Mutating a nanobody against an ABM domain-containing protein

The target is an ABM domain-containing protein.

Target sequence: MIRVIYRWRVDPERAEEFAAAWREVTRHIQQACPDARGSVLLKSQLDAHVYLAVARWDSIDAWRDSREAEDLVPAPLVERMRAAAGGPASYEIFDELPDWAPH

Starting nanobody sequence: QVQLQESGGGLVQAGGSLRLSCAASGHTFYLNAMGWFRQAPGKEREFVGAISNFLGTTSYADSVKDRFTISRDNAKNTVYLEMNNLKPEDTAVYYCAALATPFGRRSKGENYDYWGQGTQVTVSS

The two are predicted to dock like this:
């Protein structure tokens, strides 16, 4: 299991639009990719512009393969998400360590 | 936090060849693709071709297919555009671009997050 953590800077006035677009992106990915385990979108308590999207995948290879495909998510949805975000995300990929917390 | 530097542009006669380079620096590990775009005077920027960062899958605009080849040197963090059998209509400023947007389309310039300054290619008739 891996986690992919996307860090976005989003205009707070467009945050609802961004969150709705990201939720739809996640839904399409889960439908198209059996190895995608969904995502959680988090809003920073300290900086109203900062959002984290935490995606879970069975493996780094499964995630990497999803980045090669171009038809997983409708193009207008990607464009809406990017426009609402106002800039590129940064991200990092982590291995999930066992027994860190109860479910 | 990615910077892109194109080089290798210049003047060439029709039927000639030219190789462009794009050196990437900064936080490049998580990029999804590198792309080439071009813009002729008075025209819209158009897609030329792209290479995916993980599997090296290439795609090309129909107008340059079979004449242009994209390759990558991972050790140098550099992508190349080899242009053969050049035509006067290939005259443009050529831009390197990098795609980080999740699920962004490699052929859609508006999905690309980082852009170089461009290098001029002029093909004389």
């Amino acid at each position: 299991m891996i986690r992919v953590i996307y860090r976005w800077r989003v205009d707070p006035e467009r945050a609802e639009e961004f969150a709705a677009a990201w939720r739809e992106v996640t839904r399409h990915i889960q439908q198209a990719c059996p190895d995608a385990r969904g995502s959680v979108l988090l809003k920073s308590q300290l900086d109203a512009h900062v959002y984290l999207a935490v995606a879970r995948w069975d493996s780094i290879d499964a995630w990497r393969d999803s980045r090669e495909a171009e038809d997983l998510v409708p193009a207008p949805l990607v464009e809406r998400m990017r426009a609402a975000a106002g800039g590129p995300a940064s991200y990092e990929i982590f291995d999930e360590l066992p027994d860190w917390a109860p479910h | 936090q990615v910077q892109l530097q194109e080089s290798g542009g210049g003047l060439v006669q029709a039927g000639g060849s030219l190789r462009l380079s794009c050196a990437a620096s900064g936080h490049t590990f998580y990029l999804n693709a590198m792309g080439w775009f071009r813009q002729a005077p008075g025209k819209e920027r158009e897609f030329v071709g792209a290479i995916s960062n993980f599997l090296g899958t290439t795609s090309y605009a129909d107008s340059v297919k079979d004449r242009f080849t994209i390759s990558r040197d991972n050790a140098k963090n550099t992508v190349y555009l080899e242009m053969n059998n050049l035509k006067p209509e290939d005259t443009a400023v050529y831009y390197c671009a990098a795609l980080a947007t999740p699920f962004g389309r490699r052929s859609k310039g508006e999905n690309y997050d980082y852009w170089g300054q461009g290098t001029q290619v002029t093909v004389s008739s």

All structures and binding effects here are predictions from computer-built interfaces, and none has been measured.

1. Would I regret ordering a binder with aspartate in place of Ser52, alanine in place of Pro102 and asparagine in place of Phe103? These residues have no assignable contacts, since the starting design lacks a reliable pose. Probably so, as predicted binding gets worse. The mutant has no reliable pose either, so contacts cannot explain the loss. The starting design remains the incumbent, the best so far.

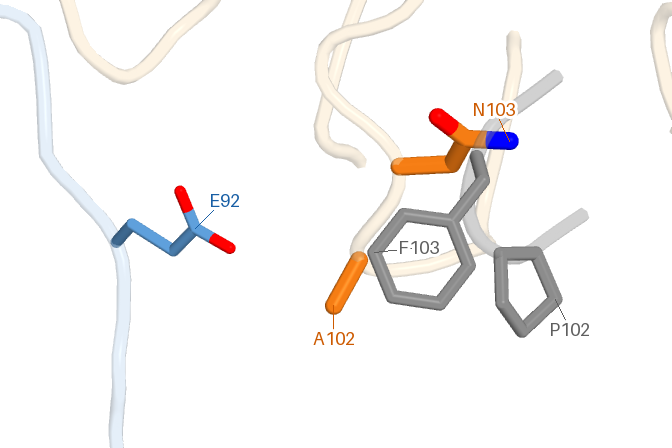
Asparagine in place of Phe103 and alanine in place of Pro102 near target Glu92, with the old binder laid onto the new pose, old side chains gray, new ones orange and target residues blue. Only one of the repeated predictions is pictured each time, with dashes for its possible hydrogen bonds; only those that persist from model to model count as bonds in the text.

2. Does lysine in place of Arg106, in the binder's CDR3 loop, help, hurt or make no difference? It is predicted to hurt. The charge is conserved, so arginine's reach or hydrogen bonding may matter, but there is no trustworthy pose to check.

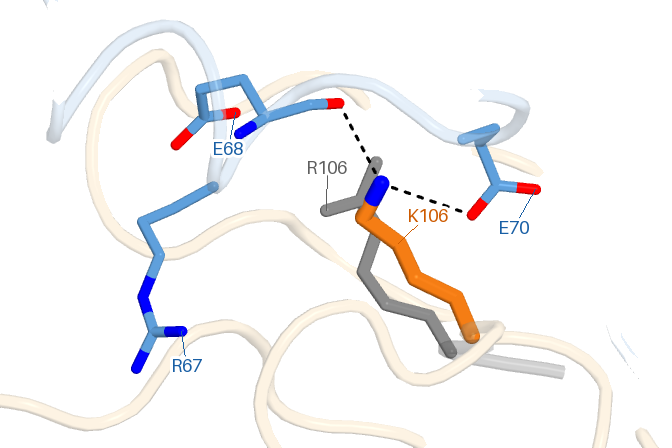
Lysine in place of Arg106, with target Arg67, Glu68 and Glu70.

3. Should lysine in place of Tyr112, also in CDR3, count as a gain-of-binding mutation? No, it loses predicted binding. An aromatic ring gives way to a flexible, charged chain, but with neither design reliably docked, the cause is unclear.

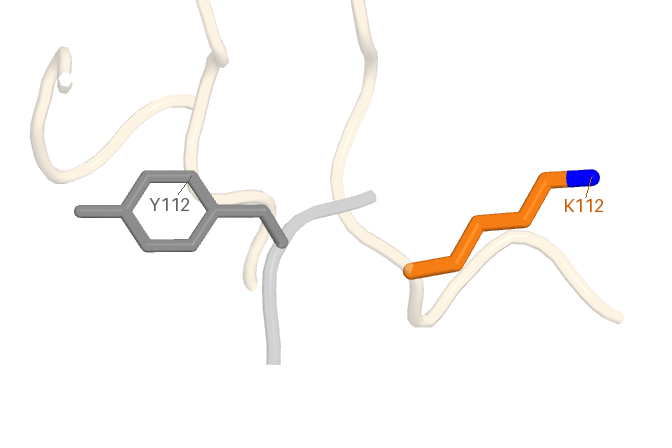
Lysine in place of Tyr112, with the old binder laid onto the new pose and no target residue close enough to draw.

4. For tighter binding, is it worth synthesizing a CDR3 mutant with asparagine in place of Arg105, isoleucine in place of Asn111 and tryptophan in place of Tyr112? No, it is expected to bind worse. Its placement is still uncertain, and no single mutation can be blamed.

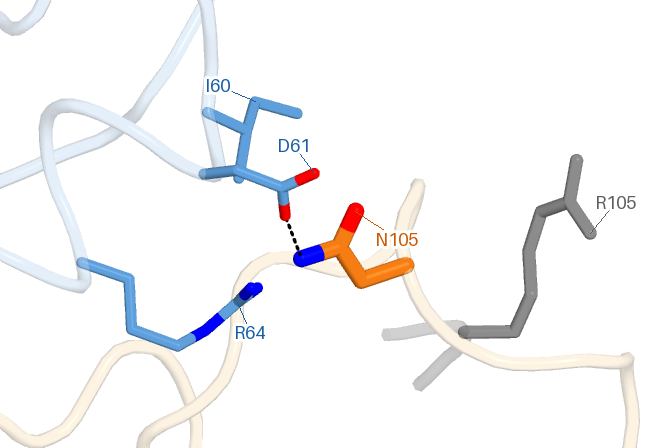
Asparagine in place of Arg105 near target Ile60, Asp61 and Arg64, with the old binder overlaid on the new pose.

5. Is binding lower or higher with just tyrosine in place of the binder's Arg105? Lower, by prediction. Both this mutant and the previous one remove a positive charge here, which may be the cost, although no dependable contacts confirm it.

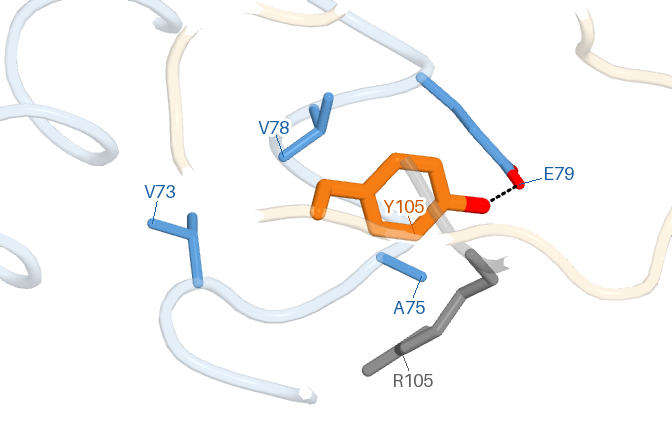
Tyrosine in place of Arg105 near target Val73, Ala75, Val78 and Glu79, with the old binder overlaid on the new pose.

6. Would I regret ordering alanine in place of Asn32 in CDR1, methionine in place of Phe54 in CDR2 and lysine in place of Arg106 in CDR3? Probably, since computed binding weakens. No settled pose emerges to show why, though Lys106 is already unfavorable alone.

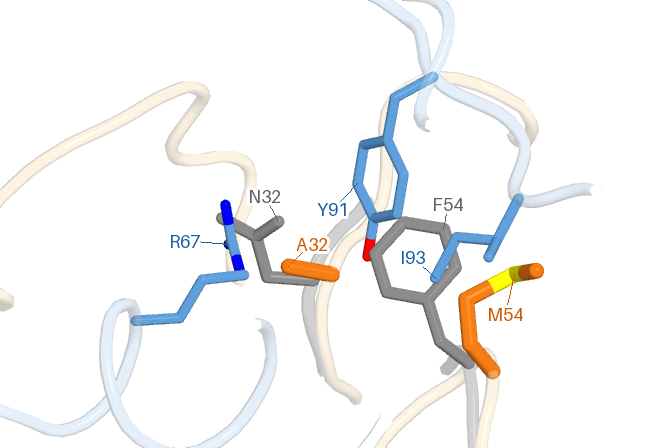
Methionine in place of Phe54 and alanine in place of Asn32 near target Arg67, Tyr91 and Ile93, with the old binder overlaid on the new pose.

7. How does lysine in place of Leu55, in CDR2, rate: helpful, harmful or neutral? Helpful, according to the prediction. The binder now takes a credible pose, in which Lys55 forms a salt bridge with target Asp65, lies against target Glu68 and hydrogen-bonds to it through the backbone. A positive side chain probably suits this acidic stretch of helix better than a hydrophobic one. This mutant becomes the incumbent.

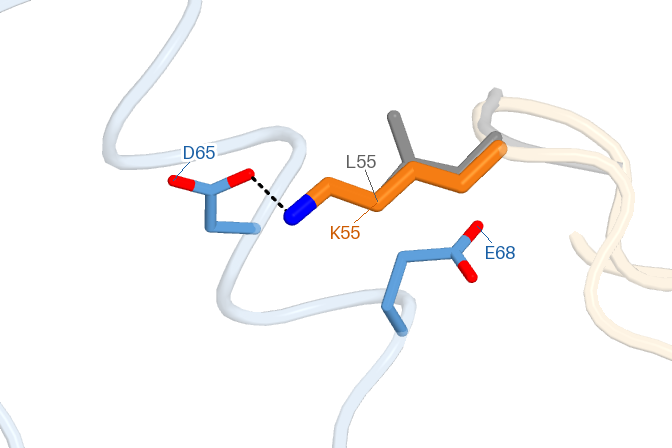
Lysine in place of Leu55, with target Asp65 and Glu68.

8. Take arginine in place of Ser52, aspartate in place of Phe103 and histidine in place of Arg106. In the incumbent, Ser52 hydrogen-bonds to target Glu68, and Phe103 nestles against target Val25, Ile29, Leu72 and Val73. Arg106 makes a salt bridge with target Glu70 and bonds to the target backbone at Glu68. Is this a gain-of-binding mutant? No, predicted binding falls sharply, and the pose becomes unreliable. Putting a carboxylate into a hydrophobic patch is a plausible cause, but the other mutations also disturb useful contacts.

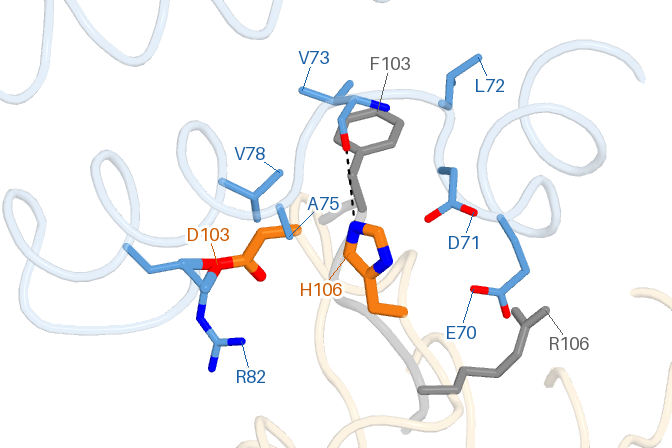
Aspartate in place of Phe103 and histidine in place of Arg106, with target Glu70, Asp71, Leu72, Val73 and Val78.

9. Consider threonine in place of Tyr30, tyrosine in place of Phe103 and tyrosine in place of Ser107. Binder Tyr30 rests on the target strand at Ser90 and Tyr91, hydrogen-bonding to the latter, while Phe103 occupies the hydrophobic patch and Ser107 grazes target Glu70. Is this worth making for tighter binding? Probably not, as modelled binding looks unchanged. Thr30 keeps only its packing against target Tyr91, Tyr103 meets target Ile29, Ser66, Leu72 and Val73, and Tyr107 finds no lasting partner. New packing elsewhere against target Arg67 and Glu68 may offset the losses. The incumbent stays.

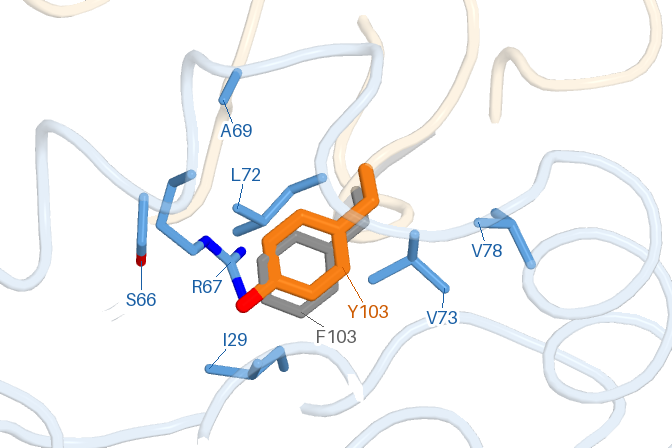
Tyrosine in place of Phe103, with target Ile29, Ser66, Arg67, Leu72 and Val73.

10. Now put glutamate in place of Ser52, lysine in place of Arg106 and glutamine in place of Glu110. The first two old residues hold target Glu68 and Glu70, while Glu110 bonds through its backbone to target Arg82 and sits near the like-charged target Glu79. Is binding lower or higher? Much lower in the prediction, with no dependable pose. Glu52 may repel target Glu68, and Lys106 may again be a poor substitute for arginine.

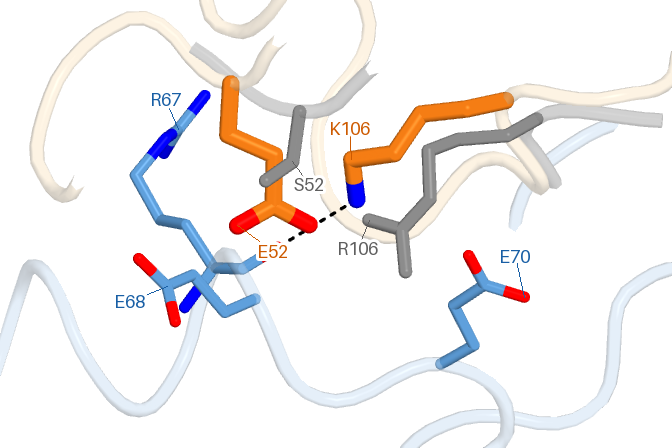
Lysine in place of Arg106 and glutamate in place of Ser52, with target Arg67, Glu68 and Glu70.

11. Take arginine in place of Lys55, tyrosine in place of Phe103 and leucine in place of Gly104. Binder Lys55 pairs with target Asp65, Phe103 sits in the hydrophobic patch, and Gly104 only brushes target Glu70 and Val78. Would I regret ordering this? No, predicted binding improves greatly. Arg55 forms salt bridges with target Asp61 and Asp65, despite the nearby target Arg64. Tyr103 contacts target Ile29, Leu72, Val73 and Val78, and bonds backbone to backbone with target Asp71. Leu104 covers target Ala75 and Val78, while binder Glu110 leaves target Glu79 and Arg82. Added hydrophobic burial and wider charge pairing could both contribute, and their shares cannot be separated. All three mutations pass into the new incumbent.

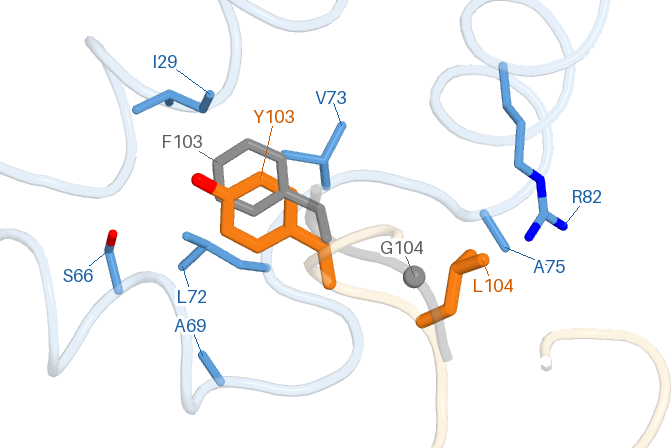
Tyrosine in place of Phe103 and leucine in place of Gly104, with target Ile29, Leu72, Val73, Ala75 and Arg82.

12. Consider histidine in place of Phe29, arginine in place of Asn53 and lysine in place of Arg105. Binder Phe29 has no steady partner, Asn53 skims target Arg67 and Glu68, and Arg105 lies against target Asp71 in a salt bridge. Does the set help, hurt or do neither? It helps predicted binding. His29 and Arg53 make backbone hydrogen bonds to target Tyr91 and Glu68, respectively. Lys105 keeps the salt bridge and leans on target Glu70, while binder Tyr103 shifts its backbone bond to target Arg67. Because the new bonds use backbone atoms, the gain may reflect better-seated loops. This mutant becomes the incumbent, with all three mutations.

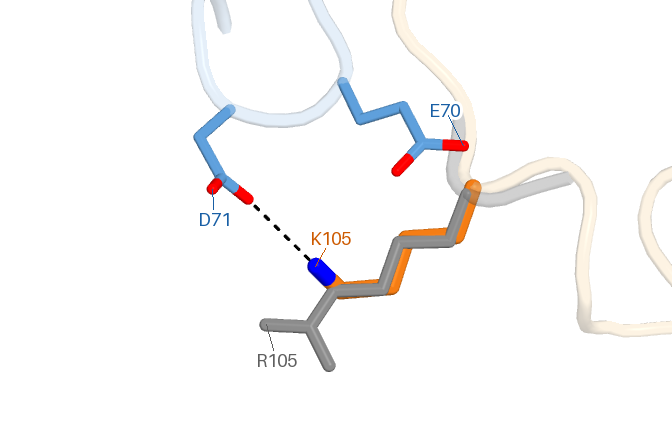
Lysine in place of Arg105, with target Glu70 and Asp71.

13. Is threonine in place of Arg55, which in this incumbent rests on target Glu68 and bonds to it through the backbone, a gain-of-binding mutation? No, computed binding drops. Thr55 keeps those contacts and adds a hydrogen bond to target Glu68, but binder Arg53 and Tyr103 lose their backbone bonds. Arginine's earlier salt bridges are not evident in this incumbent, yet its charge may still help seat CDR2 on the acidic helix.

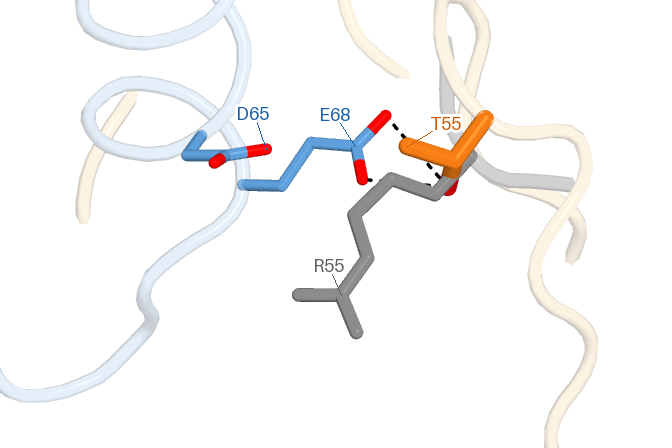
Threonine in place of Arg55, with target Asp65 and Glu68.

14. Now put leucine in place of Arg55, proline in place of Ala100 and serine in place of Lys105. Arg55 contacts target Glu68, and Lys105 pairs with target Asp71. Ala100 touches target Pro88 and bonds through its backbone to target Arg67. Is this worth synthesizing for tighter binding? No, it is expected to bind worse. Leu55 retains the contacts with target Glu68, but Pro100 loses the backbone bond and Ser105 the salt bridge. Removing positive charges beside acidic residues probably hurts, and proline may constrain the loop.

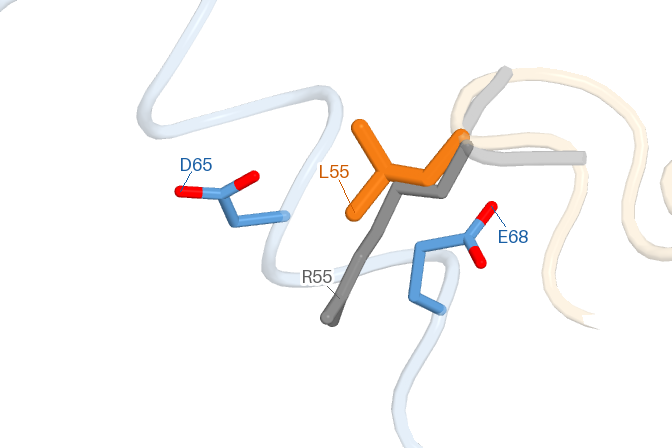
Leucine in place of Arg55, with target Asp65 and Glu68.

15. Is binding lower or higher with arginine in place of Tyr114, a CDR3 residue that scarcely reaches target Pro88? Neither, as predicted binding is essentially the same. Arg114 makes no persistent contact, and although some contacts shift in the other loops, the position seems peripheral. The incumbent keeps Tyr114.

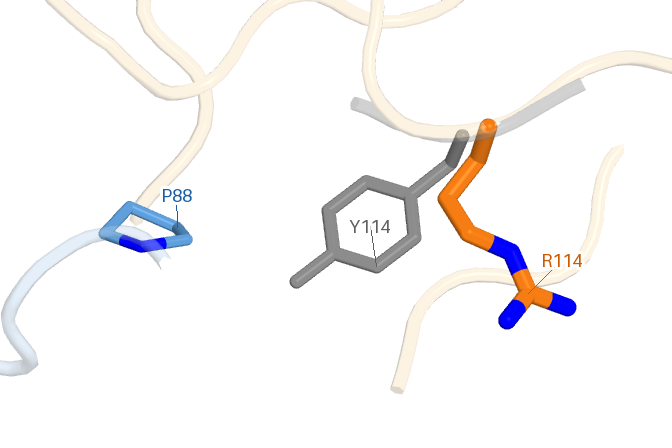
Arginine in place of Tyr114, with target Pro88.

16. Take leucine in place of Tyr30, glutamate in place of Pro102 and asparagine in place of Leu104. Tyr30 lies on target Ser90 and Tyr91, Pro102 on target Arg67, and Leu104 on target Ala75 and Val78. Would I regret this order? Probably, since predicted binding gets far worse and no convincing pose remains. Losing the aromatic ring while making CDR3 more polar may undo packing at several places together.

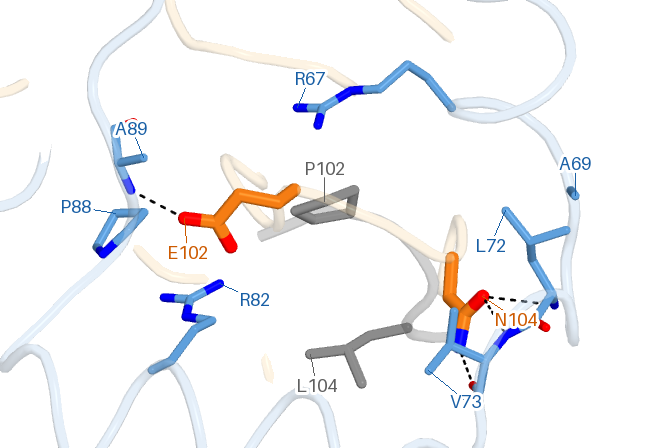
Asparagine in place of Leu104 and glutamate in place of Pro102, with target Arg67, Leu72, Val73, Arg82 and Pro88.

17. Consider leucine in place of Asn32, glutamate in place of Leu104 and asparagine in place of Asp113. Asn32 hydrogen-bonds to target Arg67, Leu104 covers target Ala75 and Val78, and Asp113 pairs with target Arg82 and touches target Pro88. Is the set helpful, harmful or neutral? Harmful to modelled binding. Glu104 gains a salt bridge with target Arg82 but gives up the hydrophobic contacts. Leu32 touches target Arg67 without hydrogen bonds, and Asn113 disengages. The new bridge apparently cannot repay these losses.

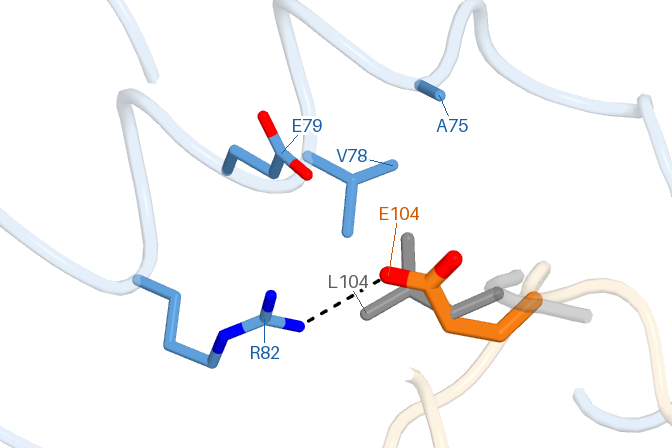
Glutamate in place of Leu104, with target Ala75, Val78, Glu79 and Arg82.

18. Now put leucine in place of Tyr30, valine in place of Ala100 and asparagine in place of Leu104. The old residues meet the target at Ser90 and Tyr91, at Arg67 and Pro88, and at Ala75 and Val78, respectively. Should this count as a gain-of-binding mutant? No, the predicted loss is large, and the pose is no longer reliable. Leu30 and Asn104 also occur in mutant 16, which casts suspicion on them without isolating either.

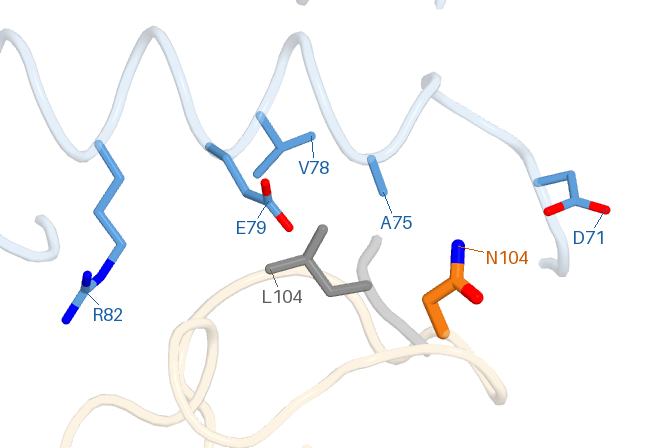
Asparagine in place of Leu104, with target Asp71, Ala75, Val78, Glu79 and Arg82.

The best design overall is mutant 12, which carries His29, Arg53, Arg55, Tyr103, Leu104 and Lys105. Its interface is confidently modelled, and it is predicted to bind far better than the starting design.

Final sequence: QVQLQESGGGLVQAGGSLRLSCAASGHTHYLNAMGWFRQAPGKEREFVGAISRFRGTTSYADSVKDRFTISRDNAKNTVYLEMNNLKPEDTAVYYCAALATPYLKRSKGENYDYWGQGTQVTVSS

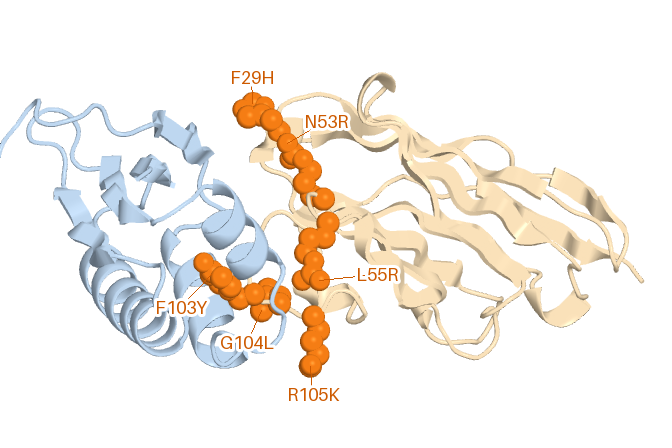
The whole final complex, with the target pale blue, the binder pale orange and side chains that differ from the start as orange spheres.

Against this target, the predictions favor a hydrophobic CDR3 center with positive charges nearby. They prefer an aromatic ring at binder position 103, against target Ile29, Leu72 and Val73, and a nonpolar side chain such as leucine at 104, over target Ala75 and Val78, though both preferences come from combined mutations. Single mutations support a positive residue at binder position 55, beside the acidic helix, and arginine over lysine at 106, which faces target Glu70. Either lysine or arginine at 105 can pair with target Asp71.

Around that center, the favored design keeps Tyr30 on the target strand and Phe54 against target Trp63, Arg64 and Glu68. It also keeps small polar partners: Asn32 for target Arg67, Ser52 for target Glu68, and Thr101 and Asp113 for target Arg82. Binder position 114 appears tolerant. The predictions disfavor designs that put acidic or small polar residues at binder positions 103 or 104, introduce a charge at 52, or remove positive charge from 55, 105 or 106.